Substitutions in a nanobody against a DUF86 domain-containing protein

The target, a DUF86 domain-containing protein from Bacteroidales: MREEIRNVGRLEHMLQAINVLLEYRDKYSETDIKNDPILFFGFAKHIEIIGEAAYKLTLEYKAQHKEAPWAPIEKMRHILVHGYYKIDKDSVMQVLKEDIEPLKPIIQKLFDEELEKHKDEI

The starting nanobody, numbered sequentially rather than by an antibody scheme: QVQLQESGGGLVAAGGSLRLSCAASGNISDFKAVGWYRQAPGKERELVASISSSGRTNYADSVKGRFTISRDNAKNTVYLAMASLKPEDTAVYYCAAWSKFSFALLLSDAEYPSYWGQGTQVTVSS

In silico complex, binder last:
């Protein structure tokens, strides 16, 4: 499978994780998320999935699509992989409140475009 | 990825002027703010000036009245006009940008710029 076609799946994985985060964010209070270590880990893991999928997108693809905040997302991914114990829970809640929902339409548009571009090869 | 590229540094006599430029590969109107940091030898990097998407400017006390930050959205460029330069202004000057998206998982990163240039040397001779 060519590397460009793999970007479609990576964008899809980002959207799937975004949708899980938004659904479950609305089911629980901030106190519940911060104080339940299993629940908090579940949210942190889905944030990590977004970062890992973005990290795996080709460099050429990311250079062509500067409308997405790739650098902040990749820094986020780095901290989750190498510094999880340093994570500030209030900062995670701020990401859930402020960054995830505005990211969705950006990634949705990119996914739809890449899927259409490569539909005959998939 | 957004890239920031500085230009306009160099050697200048005390009392002289320089204008630094920072060209962005992304749209600068999509950032929360763009600004300039500097780092002198043996010192920590310090914020010099910033300009928000709404045009609000901030300056370090040490440069107020001498430096002016501005932006040109059509050219995707931010400028630092430096006048009345002093030997103490000698440093590497870095362009920096704050994303509207934080994605900050560490408290120390919440107020820190998301993007950095490579830096340009400014040397002010006495």
């Amino acid at each position: 499978m060519r590397e460009e076609i793999r970007n479609v799946g990576r964008l899809e994985h980002m959207l799937q994780a975004i949708n899980v985060l938004l659904e479950y964010r609305d089911k629980y209070s901030e106190t519940d998320i911060k104080n339940d270590p299993i629940l908090f880990f579940g949210f942190a893991k889905h944030i990590e999935i977004i970062g890992e999928a973005a990290y795996k997108l080709t460099l050429e693809y990311k250079a062509q699509h500067k409308e997405a905040p790739w650098a902040p997302i990749e820094k986020m991914r780095h901290i989750l992989v190498h510094g999880y114990y340093k994570i500030d829970k209030d900062s995670v809640m701020q990401v859930l409140k402020e960054d995830i929902e505005p990211l969705k339409p950006i990634i949705q548009k990119l996914f739809d475009e890449e899927l259409e571009k490569h539909k005959d090869e998939i | 990825q957004v890239q920031l590229q500085e230009s306009g540094g160099g050697l200048v006599a005390a009392g002289g002027s320089l204008r630094l430029s920072c060209a962005a590969s992304g749209n600068i109107s999509d950032f929360k703010a763009v600004g300039w940091y500097r780092q002198a030898p043996g010192k920590e990097r310090e914020l010099v000036a910033s300009i928000s998407s709404s045009g609000r400017t901030n300056y370090a006390d040490s440069v107020k009245g001498r430096f002016t930050i501005s932006r040109d959205n059509a050219k995707n460029t931010v400028y630092l006009a430096m006048a009345s330069l002093k030997p103490e202004d000698t440093a590497v000057y870095y362009c920096a940008a704050w994303s509207k998206f934080s994605f900050a998982l560490l408290l120390s990163d919440a107020e820190y710029p998301s993007y950095w240039g490579q830096g340009t040397q400014v040397t002010v001779s006495s």

Every structure and effect described here was computed, and none was confirmed by experiment.

The first step, Leu106→Val in the binder's CDR3, left a binder predicted to be stronger. Leucine had packed against the target's Ile79 and Lys86, whereas the shorter valine kept only Lys86. Losing a contact does not explain the gain, but the substitution was carried forward.

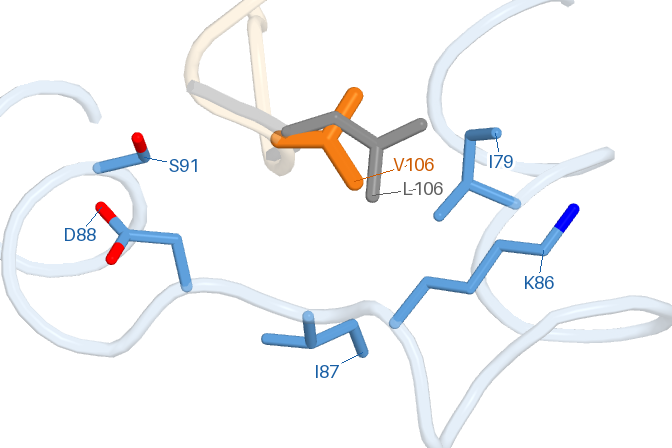
Leu106→Val near target Ile79 and Lys86, with the old side chain gray, the new one orange and target residues blue. These views use one predicted model apiece and draw its polar contacts as dashes; some don't hold up in repeat predictions, and the text doesn't count them.

With Phe31→Leu in CDR1, Arg56→Ser in CDR2 and Lys100→Arg in CDR3, the complex was expected to form more readily. Positions 31 and 56 made no lasting contact before or after, and position 100 only grazed the target's Asp99. Elsewhere, the binder's Gln1 gained backbone hydrogen bonds to target Lys66 and Ala68, while the binder's Asp109 lost its salt bridge to target Lys75. No single cause stood out, and all three substitutions were kept.

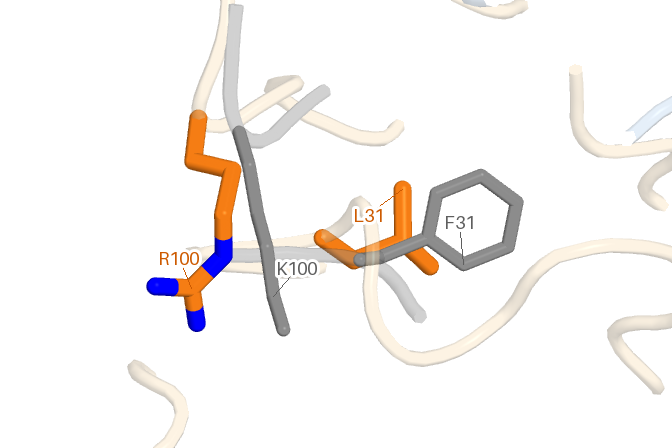
Lys100→Arg and Phe31→Leu, with no target residue close enough to be drawn.

Against the target, Phe101→Lys, Phe103→Ala and Pro113→Leu, all in CDR3, made for a far worse binder in the prediction. Phe101 had lain against the target's Pro69, Asp99, Pro102, Leu103 and Ile106, and Phe103 against a neighboring patch including Pro72, Ile73, Met76 and Val95. Pro113 had only brushed target Lys75. The variant could not be placed reliably, plausibly because a charged chain and a methyl group cover greasy surfaces poorly.

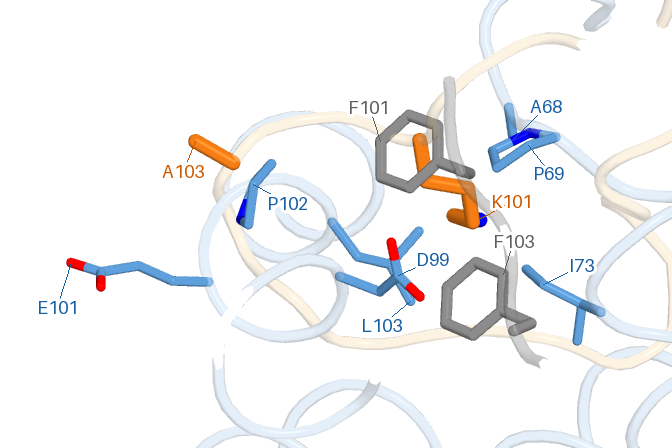
Phe103→Ala and Phe101→Lys, laid onto the earlier pose, near target Pro69, Ile73 and Leu103.

Ser102→Ala with Ala104→Phe, both in CDR3, sent predicted binding sharply downward. Ser102 had hydrogen-bonded to the target's Asp99 through both backbone and side chain, and Ala104 had sat at the edge of contact with target Ser91, Val92 and Val95. No dependable arrangement emerged. The missing hydroxyl, crowding by the new ring, or both could have been responsible.

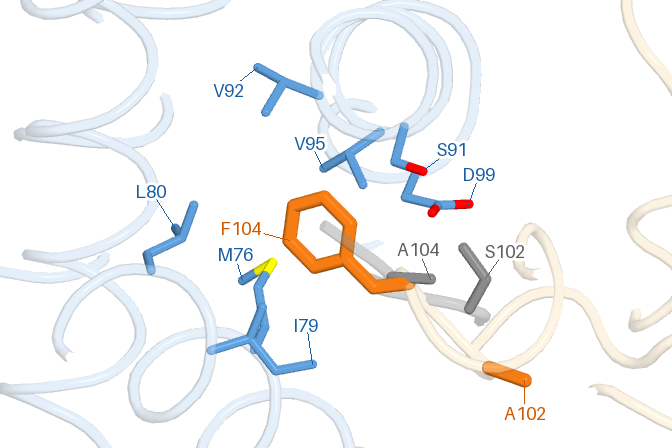
Ala104→Phe and Ser102→Ala near target Ser91, Val92, Val95 and Asp99.

Phe101→Tyr with Tyr115→Trp yielded a binder expected to grip much less firmly than the best design so far. Tyr115 had rested on the target's Ala71 and Pro72. The pair brought a hydroxyl to Phe101's largely nonpolar site and a larger ring to position 115, but the resulting complex was too uncertain to show which mattered.

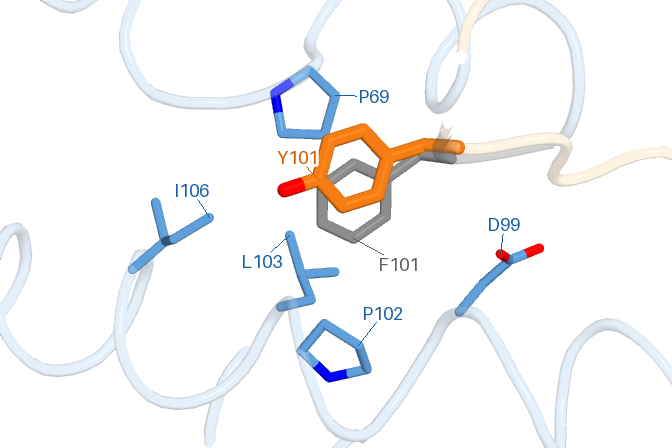
Phe101→Tyr near target Pro69, Pro102, Leu103 and Ile106.

Phe101→Leu with Asp109→Pro left a much weaker binder in the model, with no settled position on the target. Leucine is hydrophobic but lacks phenylalanine's flat face. Proline restricts the backbone and removed the negative charge that had lain against the target's Lys75. Either might have upset CDR3.

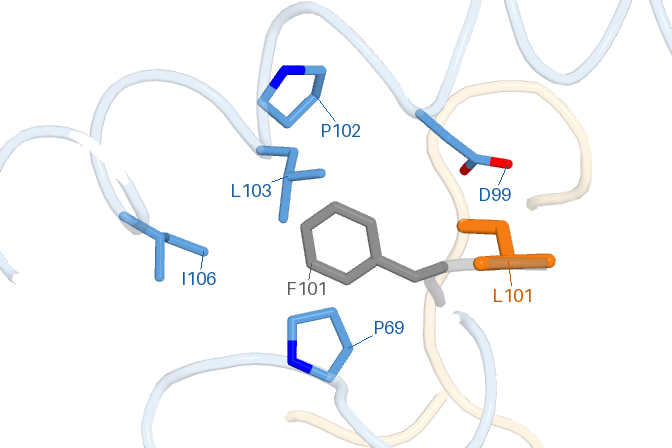
Phe101→Leu, laid onto the earlier pose, near target Pro69, Pro102, Leu103 and Ile106.

When the binder underwent Ser102→Gly, its complex was predicted to form far less readily. Glycine kept the backbone hydrogen bond to the target's Asp99 but lost the side-chain one. Because this substitution came alone, it suggested that the serine hydroxyl mattered, as did the earlier alanine variant, although glycine may also have loosened the loop.

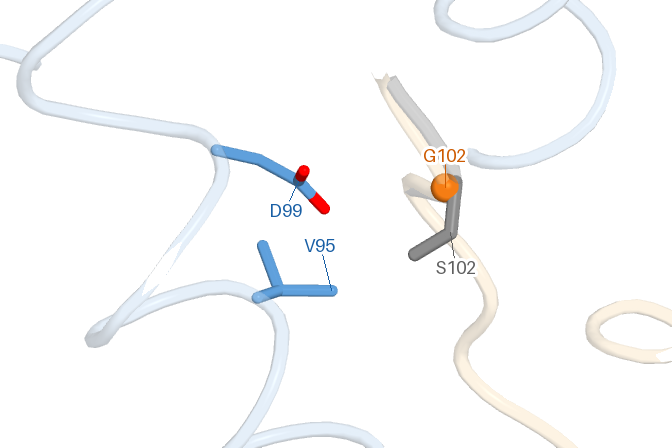
Ser102→Gly near target Val95 and Asp99.

Leu105→Met with Val106→Ala made for a far poorer predicted binder. Leu105 had nestled among the target's Met76, Leu80, Ile87 and Val92, with a backbone hydrogen bond to Asp88, while Val106 had touched target Lys86. The variant had no trustworthy placement. A flexible methionine and a small alanine perhaps supported this stretch less well than the branched side chains.

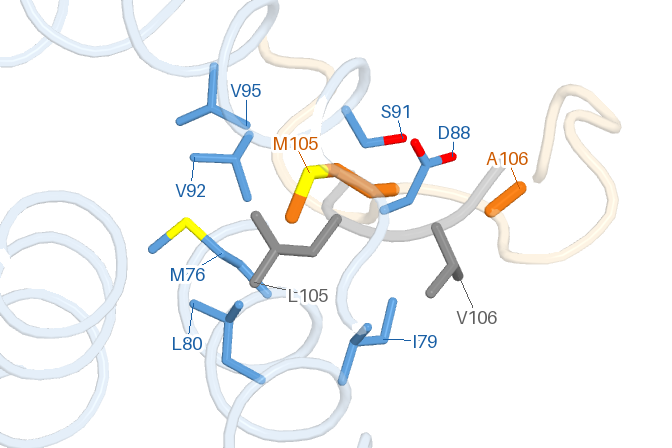
Leu105→Met and Val106→Ala near target Met76, Leu80, Asp88 and Val92.

For Arg100→His with Phe101→Tyr, the direction of computed binding was steeply downward. Arg100 had scarcely reached the target's Asp99, so suspicion fell more on the tyrosine, which again replaced a well-packed ring. With the complex unresolved and two residues altered, this remained an inference.

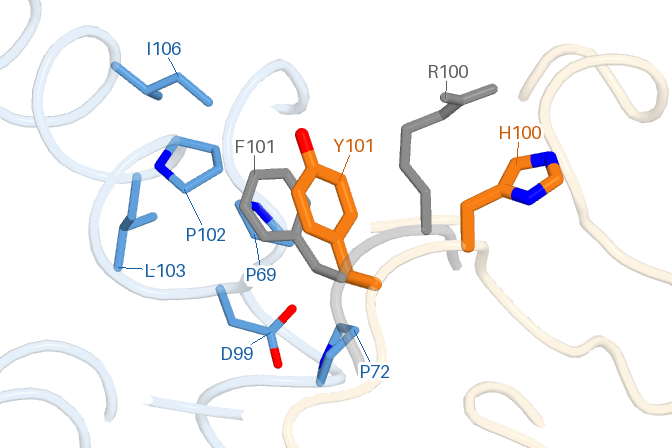
Phe101→Tyr and Arg100→His near target Pro69, Asp99 and Pro102.

Phe103→Leu with Leu107→Ile gave a binder predicted to hold less firmly than the best design so far. The binder shifted, and its new leucine met the target's Met76, Ile79, Ser91 and Val92, giving up Pro72, Ile73 and the backbone hydrogen bond to Asp99. Binder Phe101 moved onto target Pro72, Met76 and Val95, as though filling the vacancy. Position 107 lost its faint contact, and binder Gln1 lost its hydrogen bonds. The vacated patch seemed to suit an aromatic ring.

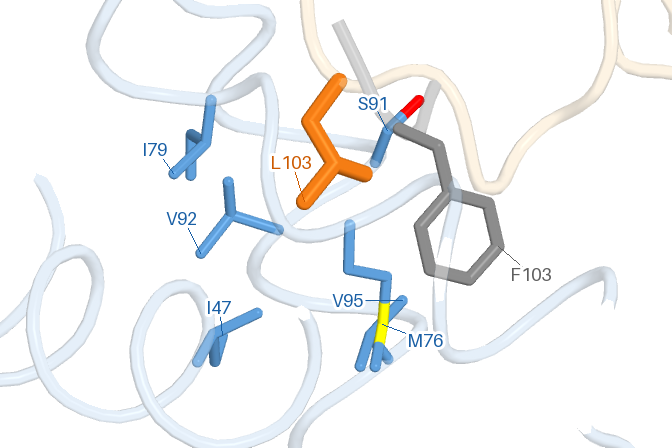
Phe103→Leu, with the old binder laid onto the new pose, near target Met76, Ile79, Ser91 and Val92.

Phe101→Tyr with Tyr112→Phe, also in CDR3, left the binder far weaker by prediction. Tyr101 still packed against the target's Asp99 and Pro102 but no longer reached Pro69, Leu103 or Ile106, suggesting that its hydroxyl fitted this nonpolar site badly. Position 112 skimmed target Lys75 with either ring. New hydrogen bonds from binder Asp109 and Ser114 to that lysine did not compensate.

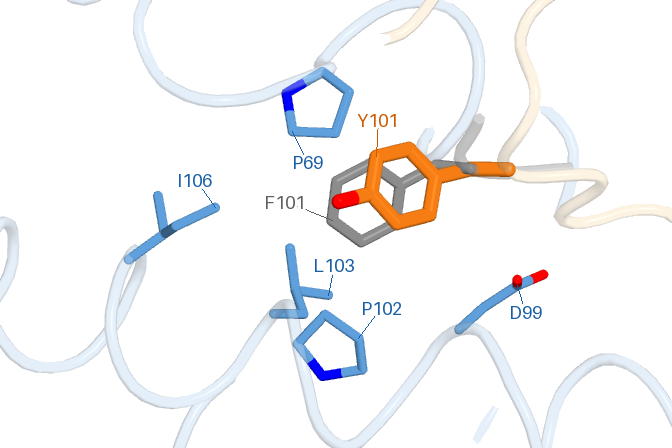
Phe101→Tyr near target Pro69, Asp99, Pro102, Leu103 and Ile106.

After Phe101→Thr and Phe103→Met, the modelled complex formed much less readily and had no clear geometry. Threonine is small and polar, and methionine is hydrophobic but flexible. Removing both rings probably left too little rigid surface against the target's prolines and aliphatic side chains.

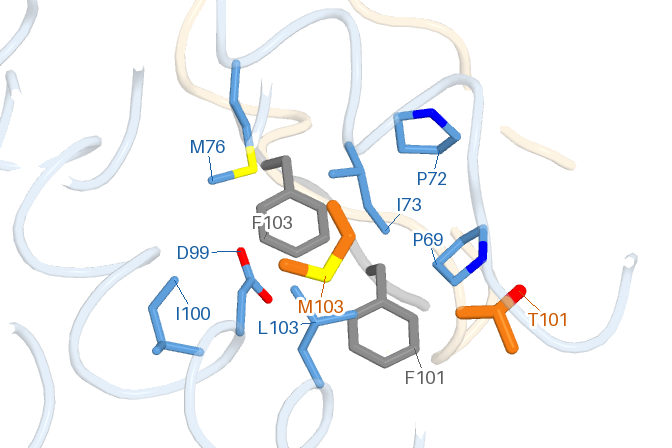
Phe103→Met and Phe101→Thr near target Pro69, Pro72, Ile73, Met76 and Leu103.

Asn27→Arg in CDR1, with Phe101→Met and Ser114→Gly, made for a much worse binder in the computation. Asn27 had hydrogen-bonded to the backbone of the target's Glu67, and Ser114 had lain just within reach of target Ala71 and Pro72. No convincing complex was found, so the effects could not be separated, though Phe101 had once more been removed.

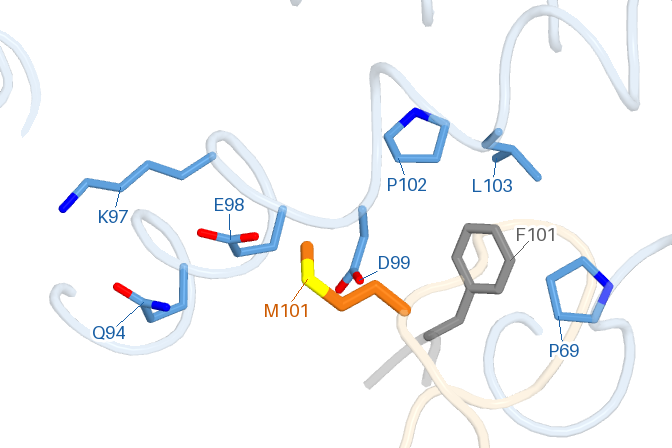
Phe101→Met, laid onto the earlier pose, near target Pro69, Asp99, Pro102 and Leu103.

Tyr112→Phe with Pro113→Val sent predicted binding sharply upward. The binder repositioned, and Phe112 packed against the target's Ala71, Pro72 and Lys75, where tyrosine had only grazed the lysine. Val113 made no persistent contact. Binder Gln1 let go, while CDR2 engaged: Ser52 and Ser54 hydrogen-bonded to target Glu98, and Ser56 met target Gln94. Removing the proline may have freed the loop to seat a less polar ring, but neither substitution was tested alone. Both were carried forward.

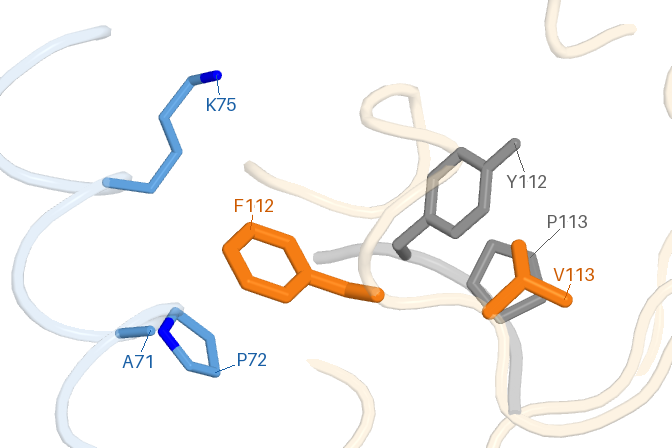
Tyr112→Phe and Pro113→Val, with the old binder laid onto the new pose, near target Ala71, Pro72 and Lys75.

Ala104→Gln with Phe112→Ser yielded a binder expected to grip far more loosely than the new best design. Ala104 had by now come to rest against the target's Ser91 and Gln94, its backbone hydrogen-bonded to Asp99. The variant could not be positioned with confidence. Glutamine may have crowded that spot, and serine could hardly replace the ring on target Ala71 and Pro72.

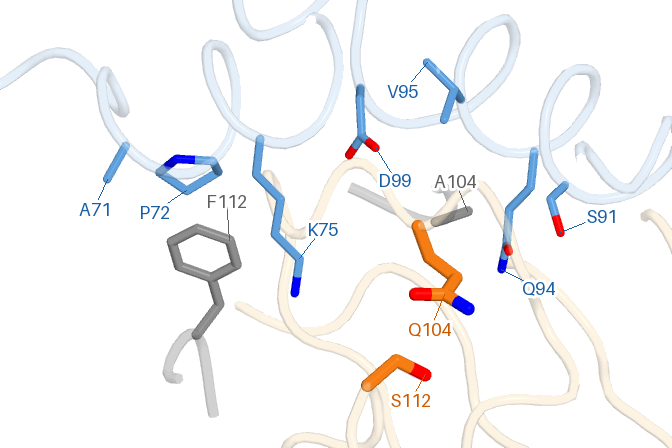
Ala104→Gln and Phe112→Ser near target Ala71, Pro72, Ser91 and Gln94.

Ala104→Val alone left a much weaker predicted binder. Valine kept the backbone hydrogen bond to the target's Asp99 and the contact with Gln94 but traded Ser91 for Glu98, and binder Leu105 lost target Val92. Even modest branching apparently nudged the loop out of place, consistent with the phenylalanine and glutamine variants.

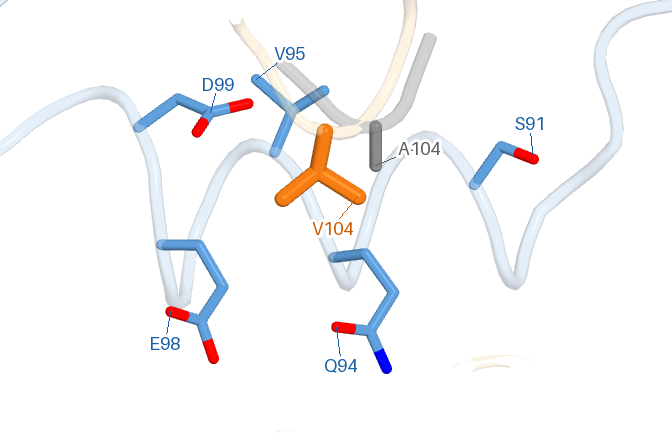
Ala104→Val near target Ser91, Gln94, Glu98 and Asp99.

With Asn58→Leu in CDR2, Phe101→Ile and Phe103→Tyr, the complex was expected to form far less readily, and its structure was uncertain. Leucine could not keep Asn58's hydrogen bond to the target's Gln94. Isoleucine removed the ring from target Pro69 and Ile106, and tyrosine brought a hydroxyl toward target Ile73, Met76 and Leu103. Any of these could have contributed.

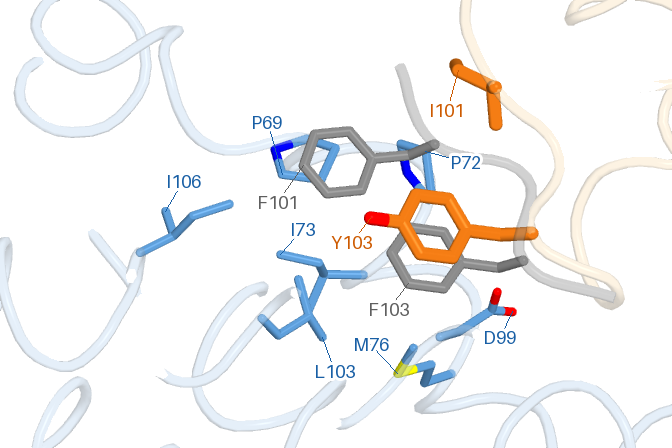
Phe103→Tyr and Phe101→Ile near target Pro69, Ile73, Met76, Leu103 and Ile106.

Asp30→Ser in CDR1 with Ser54→Leu in CDR2 made for a better predicted binder, and both were kept. Position 30 stayed clear of the target. Position 54 exchanged its hydrogen bond to target Glu98 for packing against that residue, while binder Ser52 and Ser56 supplied hydrogen bonds. Leucine may have covered the glutamate's hydrocarbon stem, or dropping Asp30's charge may have helped near an acidic surface.

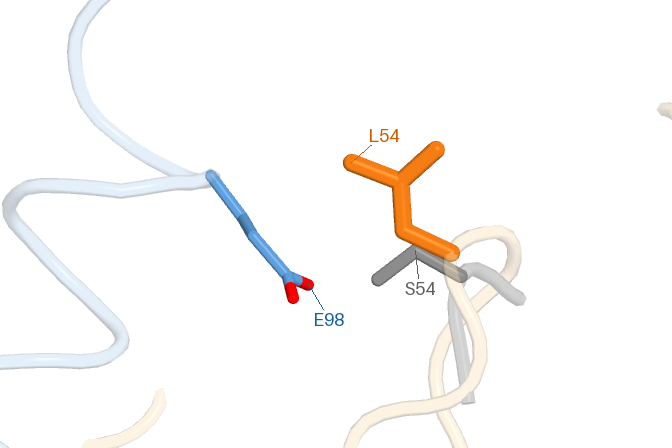
Ser54→Leu beside target Glu98.

The best design overall carried Asp30→Ser, Phe31→Leu, Ser54→Leu, Arg56→Ser, Lys100→Arg, Leu106→Val, Tyr112→Phe and Pro113→Val. It had a confidently modelled interface and was predicted to bind far better than the start.

Its sequence: QVQLQESGGGLVAAGGSLRLSCAASGNISSLKAVGWYRQAPGKERELVASISSLGSTNYADSVKGRFTISRDNAKNTVYLAMASLKPEDTAVYYCAAWSRFSFALVLSDAEFVSYWGQGTQVTVSS

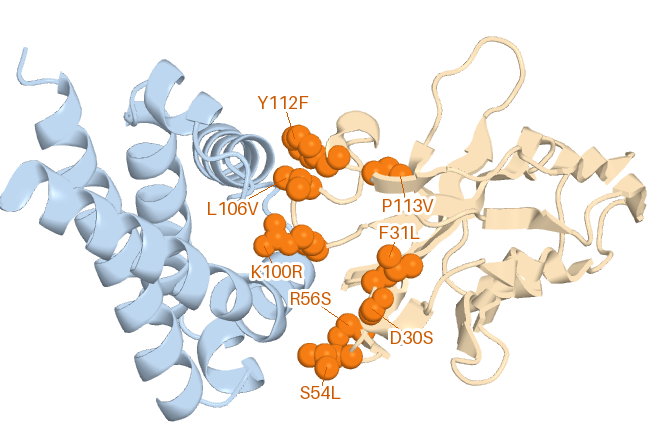
The final complex, with the target pale blue, the binder pale orange and side chains that differ from the start as orange spheres.

Against this target, the predictions favored a hydrophobic CDR3 laid across a largely helical surface. Binder Phe101 covered target Pro69, Pro102 and Leu103, and binder Phe103 reached target Pro72, Ile73 and Met76. Leu105 fitted against target Met76, Leu80, Val92 and Val95, while Val106 and Phe112 packed around target Lys75. Polar partners completed the interface: binder Lys32 and Asp109 formed salt bridges with target Asp99 and Lys75, Ser52 and Ser56 bonded to target Glu98, and Asn58 to target Gln94.

The predictions disfavored anything larger than alanine at binder position 104 and, in the earlier pose, the loss of Ser102. Every variant that replaced Phe101 or Phe103 also fared worse, even with tyrosine, although each carried other substitutions. The favored designs kept those rings and improved through changes around them.